# Nanobody substitutions against a CZB domain-containing protein from Oceanimonas

The target is a CZB domain-containing protein from Oceanimonas: MRQVIQRNAAVAFLEAVKLDHAVWKSDIYQRIEQQQFEQPVSTHTECRLGKWYYEGRGARLYSHLSSYRNLEGGHKRVHEQGALALTAFAAGEVEEGLACLQAMEAASLDVTRQLEALGGEAIDAA

The starting nanobody, numbered sequentially like the target rather than by an antibody scheme: DVQLVESGGGLVQAGGSLGLSCAASGTIPLIVAAGWYRQAPGKQREMVATSDVLGKINYADSAKGRFTISRDNAKNTVYLQMNSLKPEDTAVYYCNYAILFPLAGIVNYWGQGTQVTVSS

In silico complex, binder last:
């Protein structure tokens, strides 16, 4: 009973993180369409996943799992490539900006895969 | 999916004017470019006017000074105002949208085409 409740809470958190990043990426696209490049975007350490990973229970509970350790690179790339896309479009570099968006989306897919794997590994470790 | 609805076109005498419009509907993550192309009988399709994601406009030499492209981003609609029309402007005019989808990349959508005929 307690293990099932903890598993469901972990799954719900991971789904909320996926939604957070979908919203974050949507903001990137909206800024490009509106040509609004002056406001910074949050870094990978400032979002809910980043806080959980570096400052929260993620490091304590899951740091031994490979899918947890594999999250950082892709997560950092999502935020970096999104910010680089905005920089490129602000400089009028459309082709570079589009390449950065595609790299951001590829990294986002990798993060989603690792979050799903983490959900499975967390269940098995329990 | 993306659907395009073109309007405008028809028969006009030389020196006259026509306006074309093309509305895109559906799920549209980012319009990379929108524009107008034309194809006269026996010729290749050629660019007339384009507007990119940053609002940079390009015109074919044959269109400069006579044609004006504009966009209404709220309606996802691109317009072509054609003035001082000449018989050599007679062609089928196609709207084009280049749209970036996160995983599919850039996909081009083409209208069905609208006939513009300029009589002498």
């Amino acid at each position: 009973m307690r293990q099932v409740i903890q598993r469901n809470a972990a799954v719900a958190f991971l789904e909320a993180v996926k939604l957070d990043h979908a919203v974050w990426k949507s903001d990137i696209y909206q800024r490009i369409e509106q040509q609004q490049f002056e406001q910074p975007v949050s870094t990978h350490t400032e979002c809910r996943l980043g806080k959980w990973y570096y400052e929260g229970r993620g490091a304590r509970l899951y740091s031994h799992l490979s899918s947890y350790r594999n999250l950082e690179g892709g997560h950092k790339r999502v935020h970096e490539q999104g910010a680089l896309a905005l920089t490129a479009f602000a400089a009028g570099e459309v082709e570079e900006g589009l390449a950065c968006l595609q790299a951001m989306e590829a990294a986002s897919l990798d993060v989603t895969r690792q979050l799903e794997a983490l959900g499975g590994e967390a269940i098995d470790a329990a | 999916d993306v659907q395009l609805v073109e309007s405008g076109g028809g028969l006009v005498q030389a020196g006259g004017s026509l306006g074309l419009s093309c509305a895109a509907s559906g799920t549209i993550p980012l319009i990379v470019a929108a524009g107008w192309y034309r194809q006269a009988p026996g010729k290749q399709r050629e660019m007339v006017a384009t507007s990119d994601v940053l609002g940079k406009i390009n015109y074919a030499d044959s269109a400069k000074g006579r044609f004006t492209i504009s966009r209404d981003n709220a309606k996802n609609t691109v317009y072509l105002q054609m003035n001082s029309l000449k018989p050599e402007d007679t062609a089928v005019y196609y709207c084009n949208y280049a749209i970036l989808f996160p995983l599919a990349g850039i996909v081009n959508y083409w209208g069905q085409g609208t006939q513009v005929t300029v009589s002498s």

All structures and binding effects here are computed predictions, not laboratory measurements.

## Asp52 to Leu

Is binding worse or better with the binder's Asp52 changed to Leu?

Prediction: Far worse.

Asp52, in CDR2, only grazes the target's Val94. Leucine might seem a better neighbour for valine, yet the variant has no reliable docked structure. So slight a contact cannot explain this; aspartate may instead help shape the loop. The starting design remains the incumbent, the best so far.

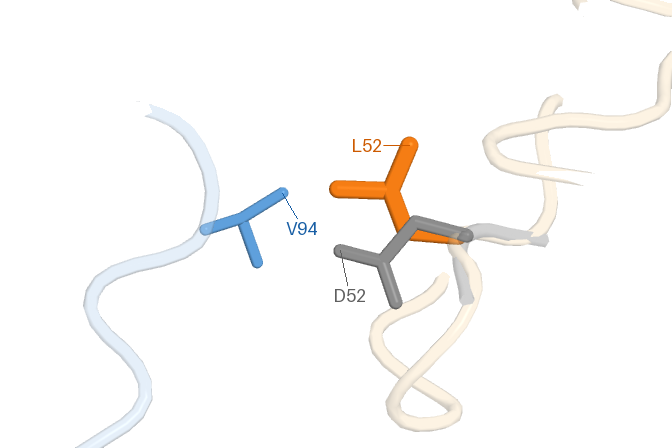
Asp52 to Leu near the target's Val94, with the old side chain gray, the new one orange and target residues blue. Each close-up shows one of several predicted models, with close polar atoms joined by dashes; the description keeps to bonds found in a majority of the models.

## Pro29 to Ile

Which label fits Pro29 to Ile: beneficial, detrimental or neutral?

Prediction: Beneficial.

In the binder's CDR1, Pro29 just reaches the target's Tyr29, which happens to share its number. Isoleucine rests properly against that tyrosine, plausibly because its branched hydrocarbon covers more of the ring. This variant becomes the incumbent.

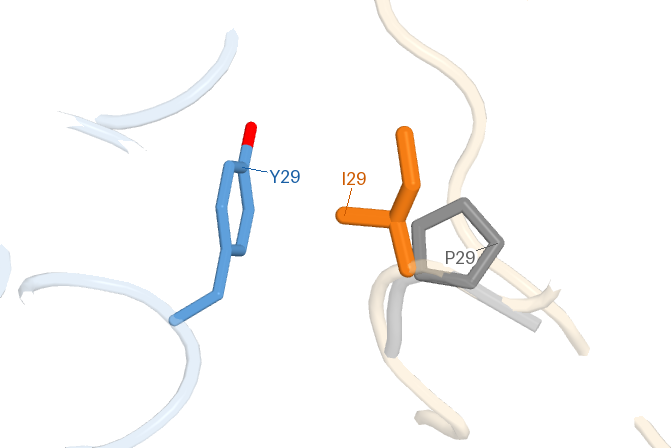
Pro29 to Ile beside the target's Tyr29.

## Ile29 to Tyr and Leu103 to Trp

Does a variant with Ile29 to Tyr and Leu103 to Trp outperform the incumbent?

Prediction: No, it underperforms by a wide margin.

The binder's Ile29 lies against the target's Tyr29, and Leu103 in CDR3 against the target's Leu109. Neither aromatic replacement keeps a stable contact. The rings may be too bulky, though either substitution could be responsible. Both are dropped.

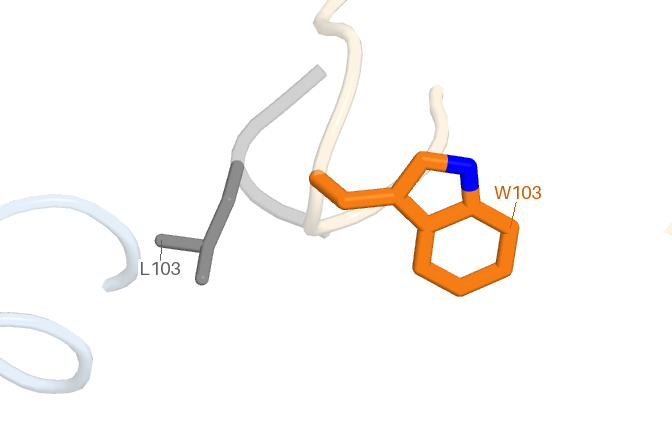
Leu103 to Trp, with the old binder laid onto the new pose and no target residue close enough to draw.

## Val107 to Glu

How does Val107 to Glu affect binding?

Prediction: Neutral; binding is essentially unaltered.

This CDR3 position makes no lasting contact with the target as either valine or glutamate, so the new charge presumably has little to attract or repel. Val107 stays.

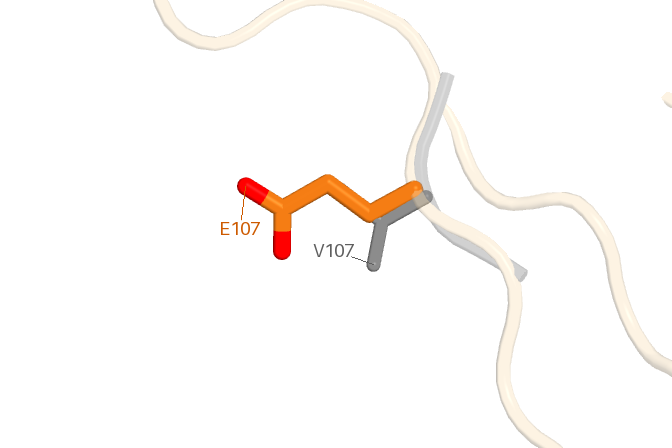
Val107 to Glu, with no target residue close enough to draw.

## Ile29 to Tyr and Leu54 to Gly

Does combining Ile29 to Tyr with Leu54 to Gly improve binding, or is it a liability?

Prediction: It is a severe liability.

Leu54 in CDR2 nestles among the target's Gln35, Phe89, Gly92 and Val94, while its backbone hydrogen-bonds to Gln35. Glycine removes that side chain just as tyrosine replaces the isoleucine contacting the target's Tyr29. The variant has no dependable binding pose, and the blame cannot be divided. The incumbent stands.

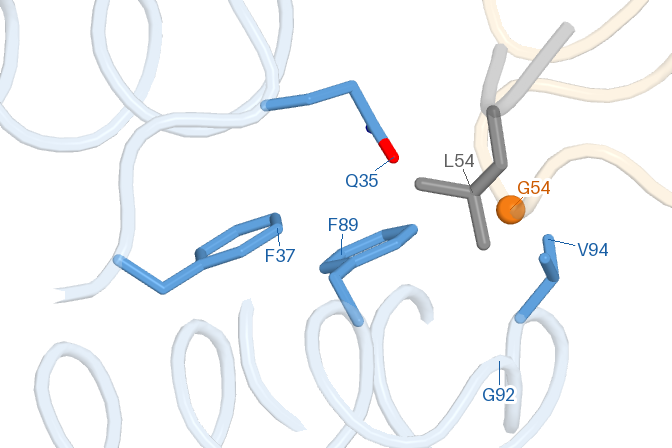
Leu54 to Gly among the target's Gln35, Phe37, Phe89, Gly92 and Val94.

## Ile29 to Pro and Val53 to Ser

Were the binder to carry Ile29 to Pro and Val53 to Ser, how would it fare?

Prediction: Likely far worse than the incumbent.

Proline undoes the earlier gain, while serine puts a small polar group where CDR2's Val53 meets the target's hydrophobic Phe89 and Val94. No convincing complex emerges. Since the starting design docks with Pro29, suspicion falls mainly on serine, although it is not tested alone. Neither is kept.

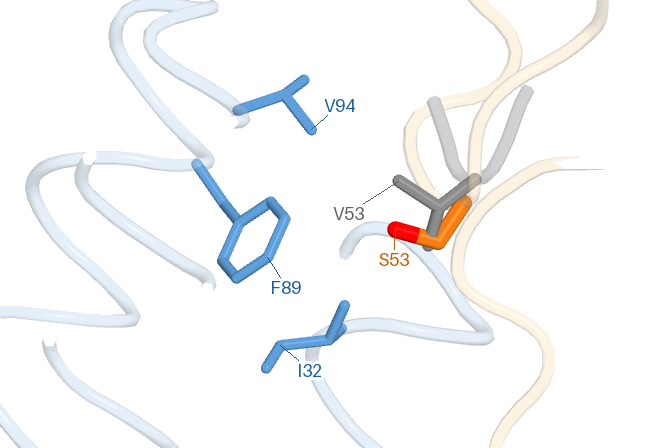
Val53 to Ser near the target's Ile32, Phe89 and Val94.

## Ile29 to Phe and Leu54 to Gln

Is binding worse or better with Ile29 to Phe and Leu54 to Gln?

Prediction: Much worse.

The incumbent's contacts, from Ile29 to the target's Tyr29 and from Leu54 to the patch around Phe89, give way to an uncertain pose. Glutamine's amide may suit that largely nonpolar patch poorly. However, every variant with an aromatic residue at binder position 29 has also fared badly, always alongside another substitution, so the causes remain entangled. Both are discarded.

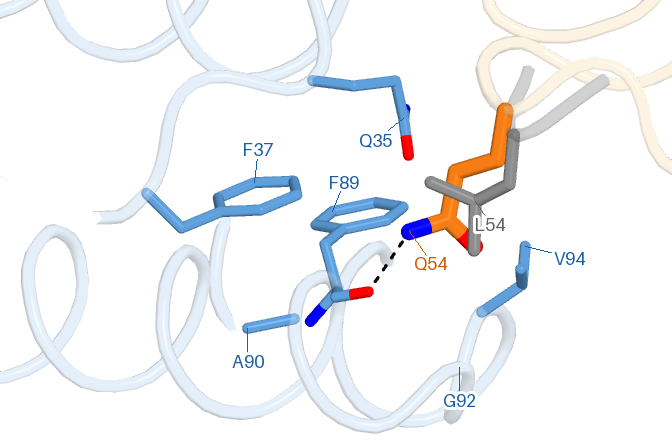
Leu54 to Gln among the target's Gln35, Phe37, Phe89, Ala90, Gly92 and Val94.

## Val32 to Leu and Leu100 to Val

Is the pairing of Val32 to Leu with Leu100 to Val beneficial, detrimental or neutral?

Prediction: Detrimental.

CDR1's Val32 sits against the target's Leu98, whereas the longer leucine only brushes Leu98 and Val94. In CDR3, shortening Leu100 to valine trades contact with the target's Leu101 for Leu98.

Elsewhere, the binder's Pro102 gains the target's Tyr29, but Val53 loses Phe89, Leu54 loses its packing against Gln35, and Leu103 loses Leu109. This suggests that the binder settles differently even though both substitutions are hydrophobic. The incumbent is retained.

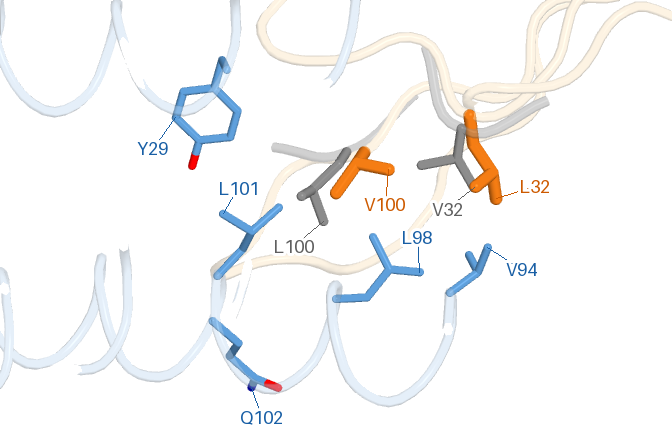
Val32 to Leu and Leu100 to Val near the target's Tyr29, Val94, Leu98, Leu101 and Gln102.

## Pro102 to Arg

Does the Pro102 to Arg variant bind better than the incumbent?

Prediction: No, the two are about level.

CDR3's Pro102 lies against the target's Glu105. Arginine keeps that contact and adds a salt bridge, but also brings its positive charge close to the target's Lys25. Attraction and repulsion may roughly cancel. Proline stays.

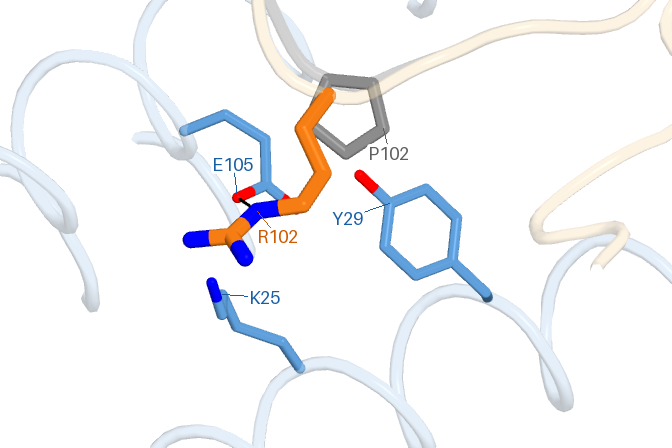
Pro102 to Arg near the target's Lys25, Tyr29 and Glu105.

## Val53 to Ala

What effect does Val53 to Ala have on binding?

Prediction: Strongly unfavourable; binding suffers.

The binder's valine reaches the target's Phe89 and Val94, while alanine holds no steady contact. This time position 53 changes alone and remains nonpolar, so side-chain volume appears to matter. That also fits the earlier serine result. Val53 is retained.

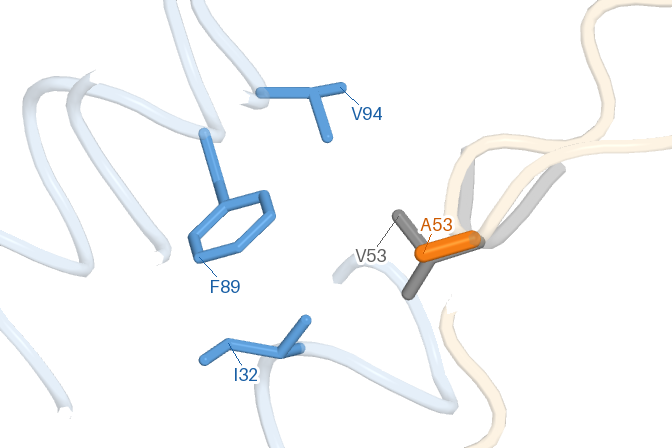
Val53 to Ala near the target's Ile32, Phe89 and Val94.

## Leu100 to Phe and Ile106 to Thr

Do Leu100 to Phe and Ile106 to Thr together help binding or hinder it?

Prediction: They improve binding.

In the incumbent, Leu100 contacts the target's Leu101. Phenylalanine spans Tyr29, Leu98, Leu101 and Gln102, a broad surface that suits a flat hydrophobic ring. CDR3 position 106 only skims the target's Leu98 with either side chain, and the binder's Leu103 loses Leu109.

The contacts point towards Phe100 as the source of the gain, but no variant separates the pair. Both enter the new incumbent.

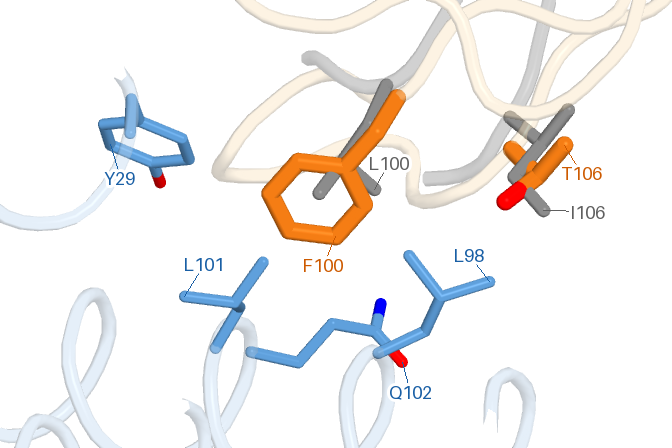
Leu100 to Phe and Ile106 to Thr near the target's Tyr29, Leu98, Leu101 and Gln102.

## Ala104 to Glu

How would a binder carrying Ala104 to Glu compare with the incumbent?

Prediction: Likely on par.

CDR3's Ala104 has no persistent target contact, and glutamate merely brushes the target's Gln102. The charge appears tolerated at this fringe of the interface without finding a useful partner. Ala104 stays.

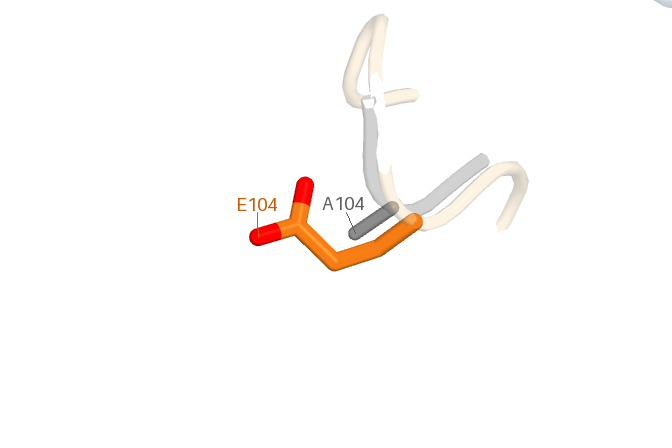
Ala104 to Glu, with no target residue close enough to draw.

## Pro102 to Arg, with Phe100 and Thr106 in place

Is binding worse or better with Pro102 to Arg in the updated incumbent?

Prediction: Neither; it is about the same.

Arginine again preserves proline's contact with the target's Glu105, forms a salt bridge to it and approaches the like-charged Lys25. The binder's Leu103 now also touches Glu105. In both backgrounds, then, a salt bridge brings no clear predicted gain, and Pro102 remains.

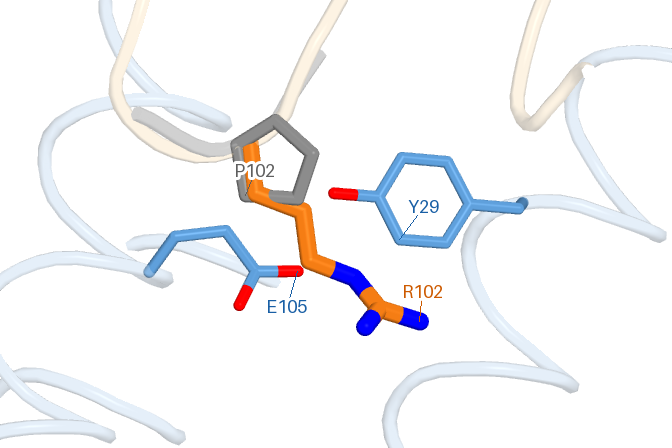
Pro102 to Arg near the target's Tyr29 and Glu105.

## Phe101 to Ile

Would Phe101 to Ile count as beneficial, detrimental or neutral?

Prediction: Beneficial.

The binder's Phe101, in CDR3, has no stable contact with the target. With isoleucine there, the backbones of both Ile101 and Leu103 hydrogen-bond to the target's Gln102, and Leu103 settles against Glu105 and Ala106.

The new contacts come from the backbone and a neighbour, so isoleucine probably acts by favouring a loop shape that fits the target's helix. This variant becomes the incumbent.

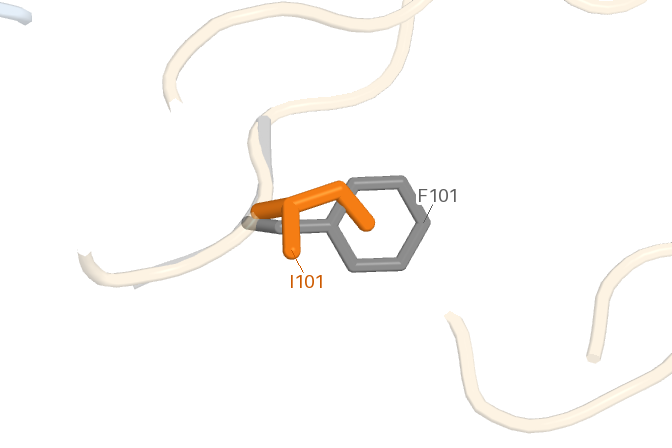
Phe101 to Ile, with no target residue close enough to draw.

## Leu54 to Gly and Pro102 to Thr

Does a variant with Leu54 to Gly and Pro102 to Thr outperform the incumbent?

Prediction: No, it underperforms.

Glycine gives up Leu54's hydrogen bond and packing around the target's Gln35, Phe89, Gly92 and Val94, leaving a faint touch on Gln35. The binder's Val53 picks up a backbone hydrogen bond to Gln35 instead.

Threonine keeps proline's contact with the target's Glu105, but the binder's Ile101 loses its bond to Gln102. Lost CDR2 packing and a disturbed CDR3 could both contribute. Neither substitution is kept.

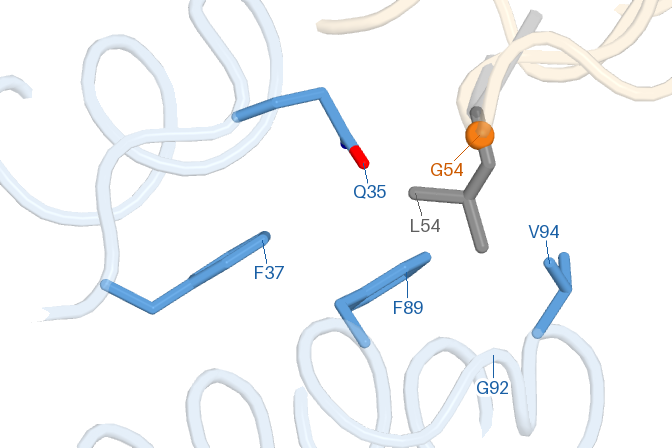
Leu54 to Gly among the target's Gln35, Phe37, Phe89, Gly92 and Val94.

## Leu30 to Asp

How does binding respond to Leu30 to Asp?

Prediction: Very unfavourably.

CDR1's Leu30 lies against the target's Tyr29 and Ile32. With aspartate, the binder has no credible docked position. The likely reason is that a short, charged side chain forfeits hydrophobic contact and is costly to bury against this surface. Leu30 stays.

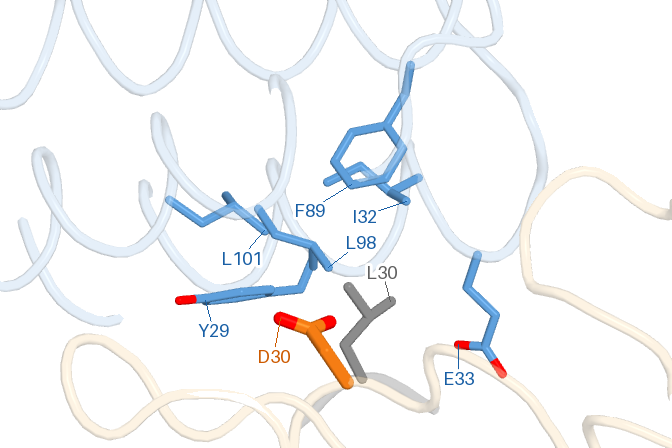
Leu30 to Asp, with the variant laid onto the earlier design's pose near the target's Tyr29, Ile32, Glu33, Phe89, Leu98 and Leu101.

## The overall best design

The best design carries Pro29 to Ile, Leu100 to Phe, Phe101 to Ile and Ile106 to Thr. It is predicted to bind far better than the starting nanobody, with a confidently modelled interface.

Its sequence is: DVQLVESGGGLVQAGGSLGLSCAASGTIILIVAAGWYRQAPGKQREMVATSDVLGKINYADSAKGRFTISRDNAKNTVYLQMNSLKPEDTAVYYCNYAIFIPLAGTVNYWGQGTQVTVSS

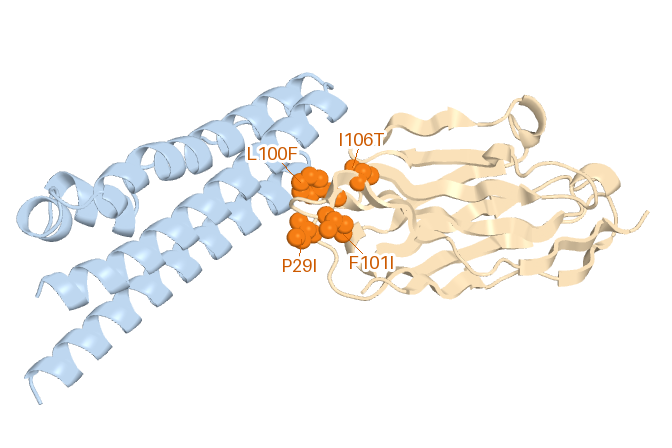
The final complex, with the target pale blue, the binder pale orange and side chains that differ from the start as orange spheres.

## What this target wants from a binder

The predictions favour well-fitted hydrophobic side chains on all three loops, presented to a mostly helical surface. In CDR1, that means Ile29 on the target's Tyr29, Leu30 on Tyr29 and Ile32, and Val32 on Leu98. In CDR2, Val53 needs enough bulk to reach the target's Phe89 and Val94, while Leu54 covers the adjoining patch and bonds to Gln35 through its backbone.

In CDR3, the favoured arrangement has an aromatic Phe100, introduced together with Thr106, across the target's Tyr29, Leu98, Leu101 and Gln102. Ile101 appears to support backbone hydrogen bonds to Gln102, while Pro102 and Leu103 meet Glu105. Charges tried at binder positions 102, 104 and 107 are tolerated but offer no predicted advantage.

The predictions argue against charge at binder position 30, shrinking Val53, and replacing Asp52 with leucine. With less certainty, because these come only in pairs, they also discourage aromatics at 29, tryptophan at 103, glycine or glutamine at 54, and leucine at 32 combined with valine at 100.